The nanobody in this account covers a patch of ComFB, a late competence development protein from Pseudomonadota, made of two helical stretches and neighbouring loops. The patch mixes hydrophobic side chains with a few charged ones. Everything said here about binding, structures and outcomes alike, comes from computed predictions rather than measurements.

Target sequence: MSVLEQIHNHHEGEVVEAIARHLKDHPGFAGDADVLGDIACLALNRLPPRYIRHSVDYAFYRSEQERLETARAIEEAVQYAFAFVTRREPR

Starting nanobody sequence: QVQLVESGGGLVQAEGSLRLSCLVSGDFPYIFEMGWYRQAPGKQREFVARIILGVLIDYADSVRGRFTISKDNSKKTLYLQMGSLQPEDTAVYYCRLRSRGDYWGQGTQVTVSS

Residues are numbered sequentially along each chain, not by an antibody scheme. On the target, one helix presents Glu12, Gly13, Val16, Ile19, Ala20, Leu23 and Lys24, with His8 just before it. A loop including Phe29 to Asp32 leads into another helix bearing Ala33, Asp34 and Leu36. The binder meets this surface with all three of its CDR loops. Each step alters the best binder so far, called the parent, and is compared with it.

The first step combines D27N and F32L in CDR1 with L53A in CDR2. Asp27 has no lasting contact, Phe32 rests on the target's Leu36, and Leu53 lies against its Ile19, Leu23 and Leu36. Predicted binding is weaker, and the parent stays. The variant has no reliable docked position. Shrinking two hydrophobic residues together may leave too little to cover Leu36 in this background.

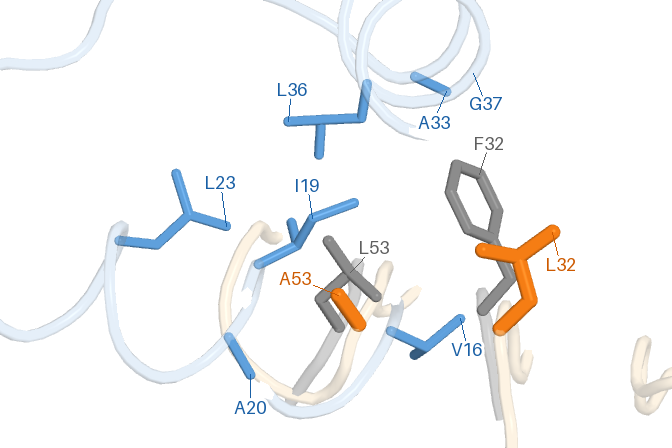
L53A and F32L near the target's Val16, Ile19, Leu23 and Leu36, with old side chains gray, new ones orange and target residues blue. Dashes in these pictures mark polar contacts in a single prediction; the description keeps to bonds found in a majority of the models.

Next, L53A is paired with Y30S. In CDR1, Tyr30 hydrogen-bonds to the target's Glu12 and lies across Glu12, Gly13 and Val16. Predicted affinity falls sharply, and no dependable complex emerges. Serine keeps a hydroxyl but probably lacks the reach and flat surface of tyrosine, though the loss of Leu53 may also contribute.

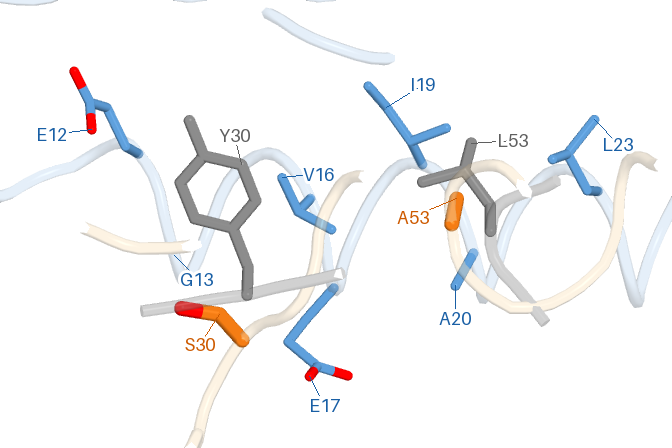
L53A and Y30S beside the target's Glu12, Gly13, Val16, Ile19 and Leu23.

Y30R and L56Y then replace that same tyrosine and a CDR2 leucine that touches the target's Leu23. The pair is predicted to weaken binding greatly, and the binder's placement becomes uncertain. Arginine might seem a natural partner for Glu12, but it may be a poor substitute for a ring lying over Gly13. The bulkier residue at 56 could also be responsible.

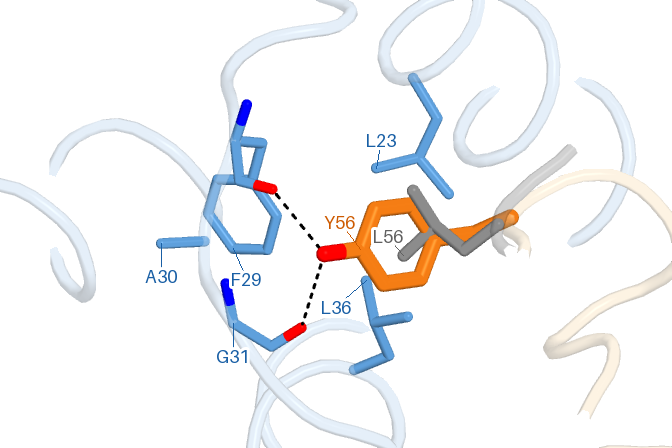
L56Y with the target's Leu23, Phe29 and Leu36.

The fourth step applies F32L and L53I to the two residues that share the target's Leu36. Predicted binding is stronger, and this variant becomes the parent. Leu32 now meets the target's Val16 instead, while Ile53 keeps Ile19 and Leu36 and trades Leu23 for Ala20. Both remain hydrophobic, so better shape matching is the likely reason. F32L also appeared in the first step, which shows how much a change can depend on its companions.

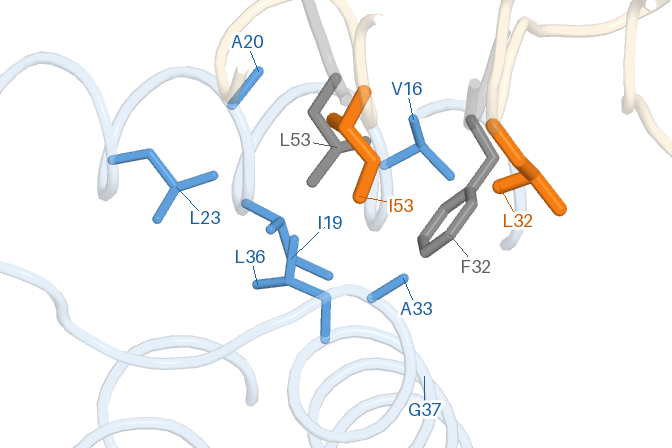
L53I and F32L among the target's Val16, Ile19, Ala20 and Leu36.

F28Y, Y30N, V55G and L56S follow. Phe28 makes no consistent contact, and Tyr30 still holds the target's Glu12. Val55 covers the target's Ala20, Leu23 and Lys24, and Leu56 its Leu23 and Phe29. Predicted affinity drops steeply, with no trustworthy arrangement to inspect. Three contacting side chains lose hydrophobic surface at once, a plausible cause that cannot be pinned on any one.

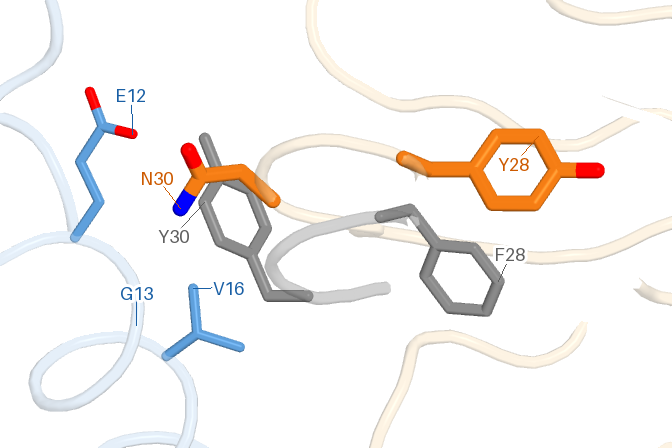
Y30N and F28Y, laid onto the parent's pose, by the target's Glu12, Gly13 and Val16.

Another step brings together Y30S, I31V and I52L. Besides the tyrosine on Glu12, it alters Ile31, which only grazes the target's Val16, and Ile52, which sits on the target's Ala33. Binding is predicted to be much weaker, and the binder finds no settled position. The two aliphatic swaps are conservative, so suspicion falls on the missing ring.

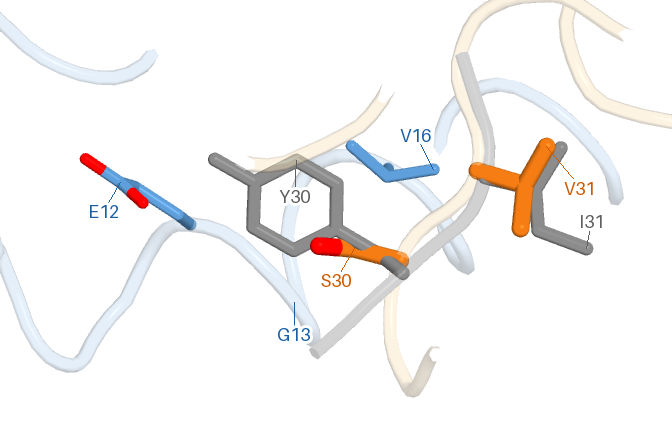
Y30S and I31V, superposed on the parent's pose, with the target's Glu12, Gly13 and Val16.

Y30S and I52L are then tried alone, altering the same contacts with the target's Glu12, Gly13, Val16 and Ala33. Again predicted affinity falls a long way, without a credible complex. I31V is therefore not needed for the loss. Every replacement of Tyr30 so far has accompanied a large decline, although none was made in isolation.

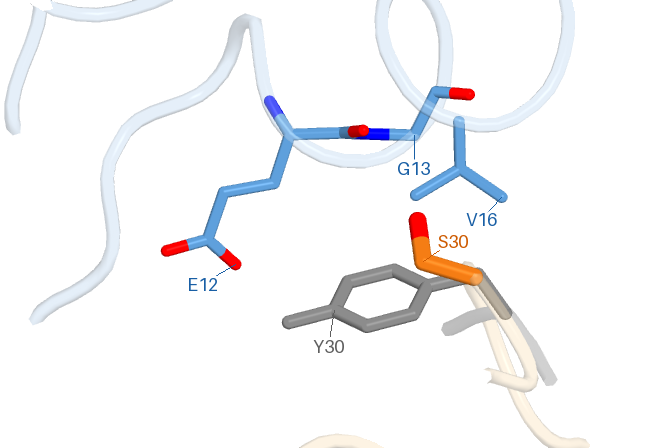
Y30S, placed on the parent's pose, facing the target's Glu12, Gly13 and Val16.

The eighth step makes R50E, I52V and R100S. Arg50 in CDR2 brushes the target's Ala33, and Ile52 rests on it. Arg100 in CDR3 lies against the target's His8 and forms a salt bridge with Glu12. The combination is predicted to weaken binding severely, leaving the docking unresolved. Charge is a likely factor, since the binder loses two positive groups and gains a negative one opposite a site carrying Glu12, Asp32 and Asp34.

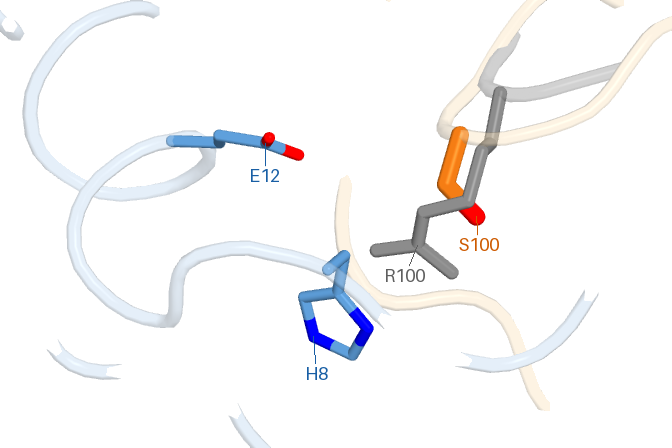
R100S next to the target's His8 and Glu12.

R100S returns with V55I, so the affected contacts are the arginine's with the target's His8 and Glu12 and the valine's with Ala20, Leu23 and Lys24. Predicted binding is far weaker, and no binding mode stands out. Serine cannot form the salt bridge, which seems the likelier cause, but isoleucine's extra carbon might also crowd the helix.

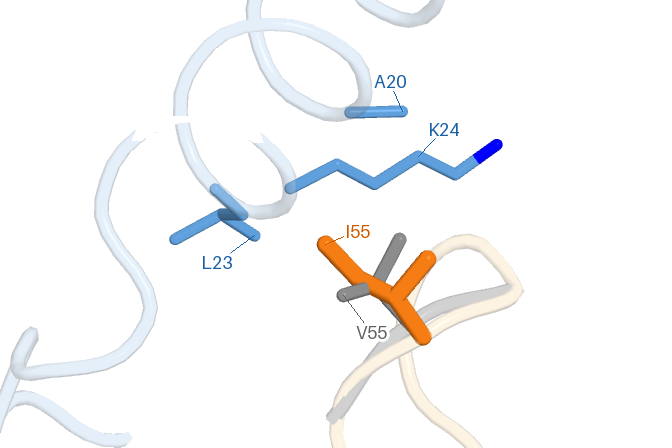
V55I, overlaid on the parent's pose, against the target's Ala20, Leu23 and Lys24.

L32M and I52W change the binder residues that touch the target's Val16 and Ala33, respectively. The result is a large fall in predicted affinity, and the complex is too uncertain to read. Tryptophan may simply be too big for the space beside Ala33, though a cost from the more flexible methionine cannot be excluded.

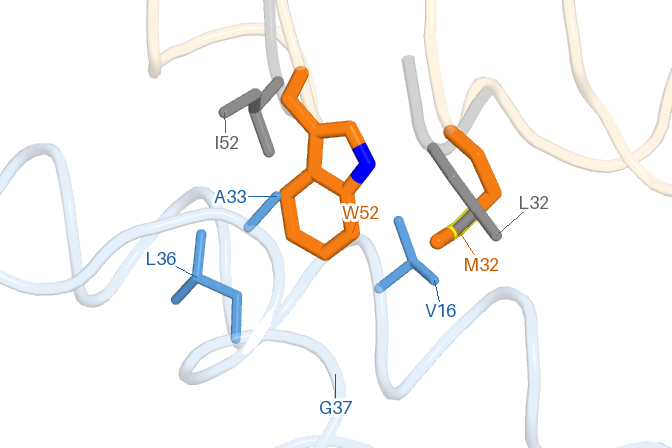
I52W and L32M near the target's Val16, Ala33 and Leu36.

Then come I31Y, R50W, V55L and R100N. Ile31 and Arg50 make glancing contact with the target's Val16 and Ala33, Val55 covers Ala20, Leu23 and Lys24, and Arg100 pairs with Glu12. Together the changes are predicted to weaken binding markedly, with no reliable placement. The salt bridge is again removed, and the added bulk may obstruct a close approach.

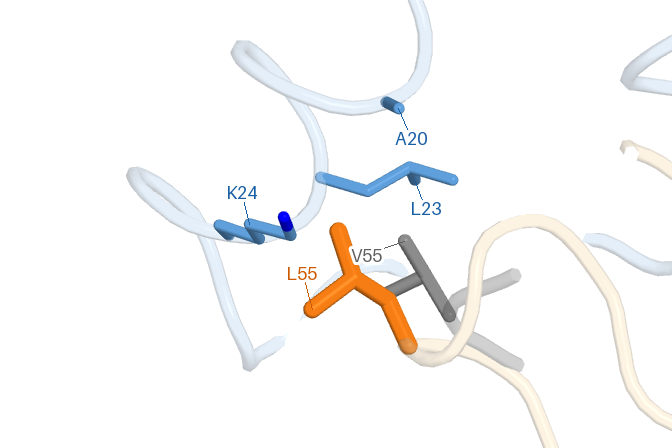
V55L, set on the parent's pose, with the target's Ala20, Leu23 and Lys24.

The twelfth step combines I31V, I52L, I53A and D58N. Ile31 skims the target's Val16, Ile52 touches Ala33, Ile53 lies on Ile19, Ala20 and Leu36, and Asp58 has no regular partner. Predicted affinity rises, and all four changes pass into the new parent. Leu52 spreads over the target's Asp32, Ala33 and Leu36, while Ala53 keeps only Ala20. Val31 and Asn58 engage no more than their predecessors did. Elsewhere the binder's Arg50 reaches the target's Asp32, Leu56 reaches Pro27, and Arg98 forms a salt bridge with Asp34, although Tyr30 loses its hydrogen bond.

Position 52 may now cover Leu36 in place of position 53, which could explain why alanine is tolerated here. Removing the charge of Asp58 may also suit this acidic site. Since I31V and I52L are accommodated, Y30S looks more clearly like the source of the losses in the sixth and seventh steps.

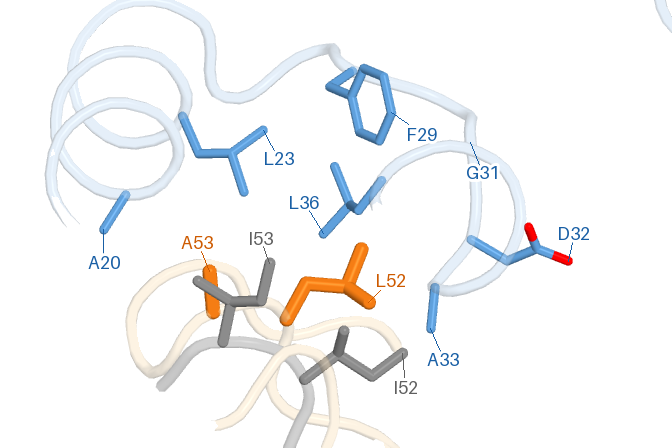
I53A and I52L among the target's Ala20, Asp32, Ala33 and Leu36.

L32F and L52I restore two starting residues, and R100I accompanies them. In the parent, Leu32 touches the target's Val16, Leu52 spans Asp32, Ala33 and Leu36, and Arg100 engages His8 and Glu12. Predicted binding is much weaker. Phe32 returns to Leu36, Ile52 keeps the leucine's partners, and Ile100 retains His8 but has no salt bridge. The binder's Arg50 and Leu56 also let go of Asp32 and Pro27. The lost charge pair is a likely contributor, in line with every other replacement of Arg100.

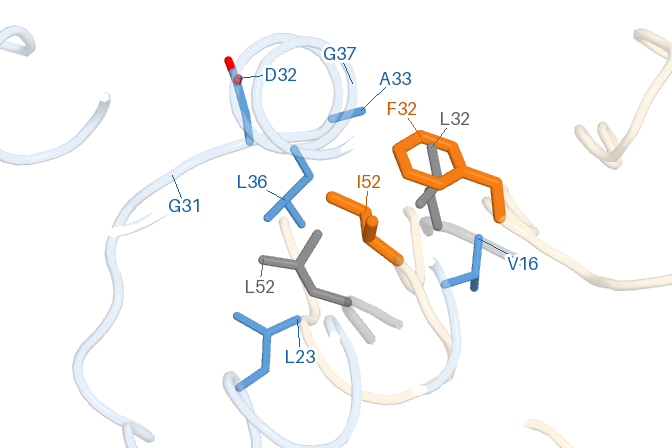
L52I and L32F with the target's Val16, Asp32, Ala33 and Leu36.

V31L and L32D alter two CDR1 neighbours, the first just reaching the target's Val16 and the second resting on it. This step is predicted to weaken binding. Leu31 gains contact with Val16 and Ile19, but Asp32 on the binder finds no stable partner. The binder's Glu33 hydrogen-bonds to the backbone of the target's Ala33, yet also comes close to the like-charged target Asp32. Arg98 picks up that aspartate as Arg50 leaves it, and Tyr30 and Ala53 lose their packing on Glu12 and Ala20. A carboxylate facing a hydrophobic patch probably costs more than the larger leucine returns.

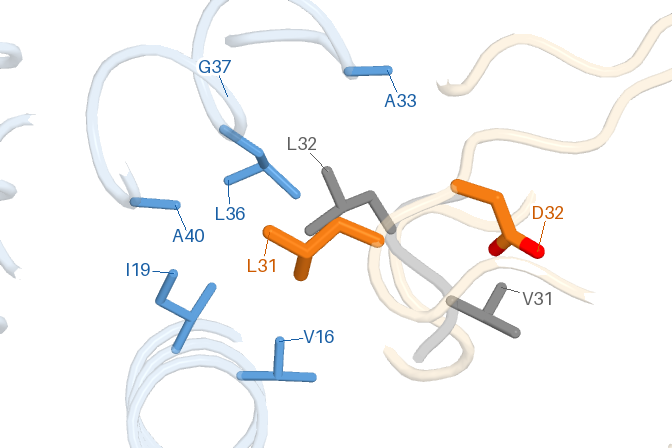
V31L and L32D beside the target's Val16, Ile19 and Leu36.

The next changes are L56S, I57P and R98A. Leu56 touches the target's Leu23, Pro27 and Phe29, Ile57 has no persistent contact, and Arg98 in CDR3 lies on Ala33 while pairing with Asp34. Predicted affinity rises, so this variant takes over as parent. Ser56 keeps only Leu23, Ala98 scarcely reaches Ala33, and Pro57 stays clear of the target. Meanwhile Tyr30 regains its hydrogen bond to Glu12, the binder's Glu33 bonds to the backbone of Ala33, and Leu52 moves from Ala33 to Gly31. Contacts at the changed positions do not explain the gain. Smaller side chains may let the binder seat better, and proline may stiffen CDR2.

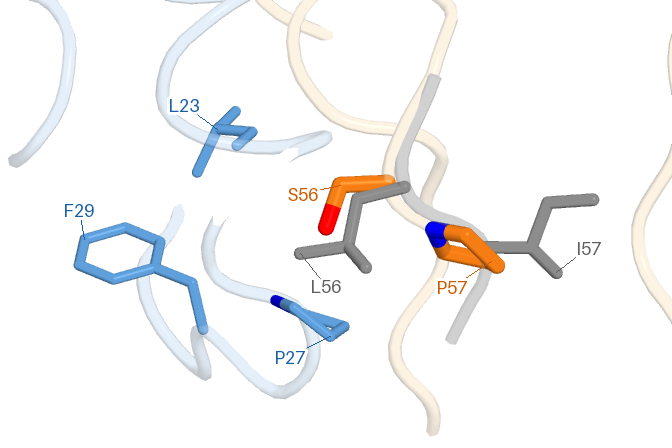
L56S and I57P near the target's Leu23, Pro27 and Phe29.

E33I, R96G, A98G and R100S are then made together. The binder's Glu33 bonds to the backbone of the target's Ala33, Arg96 lightly touches Ala33 and Asp34, Ala98 grazes Ala33, and Arg100 holds His8 and Glu12. Predicted binding weakens greatly, and no convincing complex remains. Both a hydrogen bond and a salt bridge become impossible, and two new glycines may loosen CDR3.

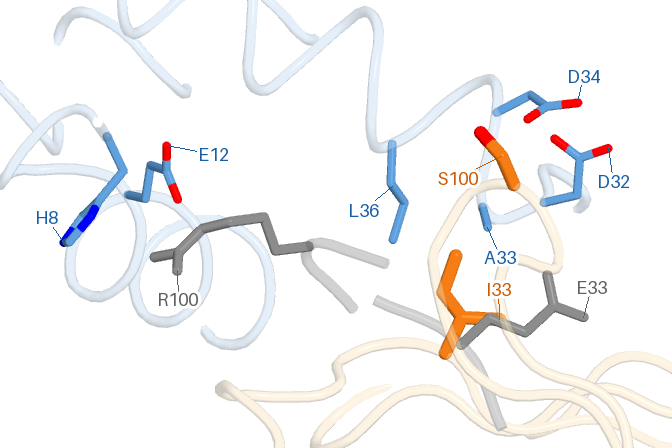
E33I and R100S, laid onto the parent's pose, with the target's His8, Glu12 and Ala33.

The best design overall is the one from the fifteenth step, predicted to bind far more strongly than the start, with a confidently modelled interface. Relative to the start it carries I31V, F32L, I52L, L53A, L56S, I57P, D58N and R98A. In its final model, Asn58 also hydrogen-bonds to the backbone of the target's Phe29 and Gly31 and touches Ala30.

Final nanobody sequence: QVQLVESGGGLVQAEGSLRLSCLVSGDFPYVLEMGWYRQAPGKQREFVARILAGVSPNYADSVRGRFTISKDNSKKTLYLQMGSLQPEDTAVYYCRLASRGDYWGQGTQVTVSS

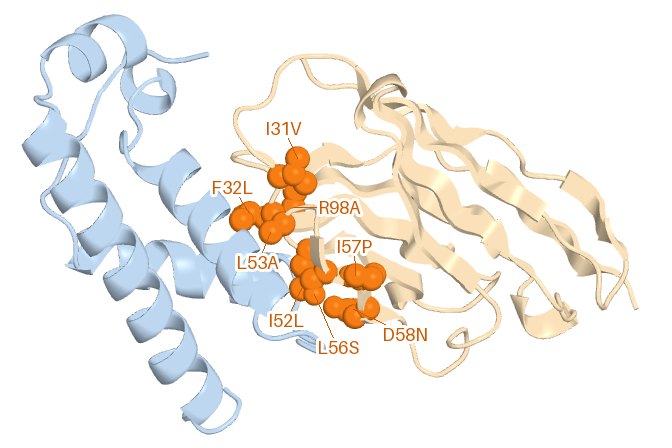
The whole final complex, with the target pale blue, the binder pale orange and side chains that differ from the start as orange spheres.

For this target, the predictions favor a binder that holds Glu12 with both Tyr30 and Arg100, the ring also covering Val16 and the arginine also lying against His8. Every variant replacing either residue fares much worse, though always alongside other changes. Along the rest of that helix they favor modest hydrophobic side chains: Leu32 on the target's Val16, Ala53 on Ala20, and Val55 on Ala20 and Lys24. A small alanine at 53 succeeds in the company of Leu52, which reaches the target's loop and Leu36. Around that loop, the favored design places Arg50 against the target's Asp32 and uses Glu33 and Asn58 to hydrogen-bond to exposed backbone.

The predictions argue against new acidic residues at binder positions 32 and 50, and against bulky aromatics at 31, 50 or 52, with the caution that none was tested alone. They do not require every available contact, since the best design does without both a large side chain at 56 and a salt bridge to the target's Asp34.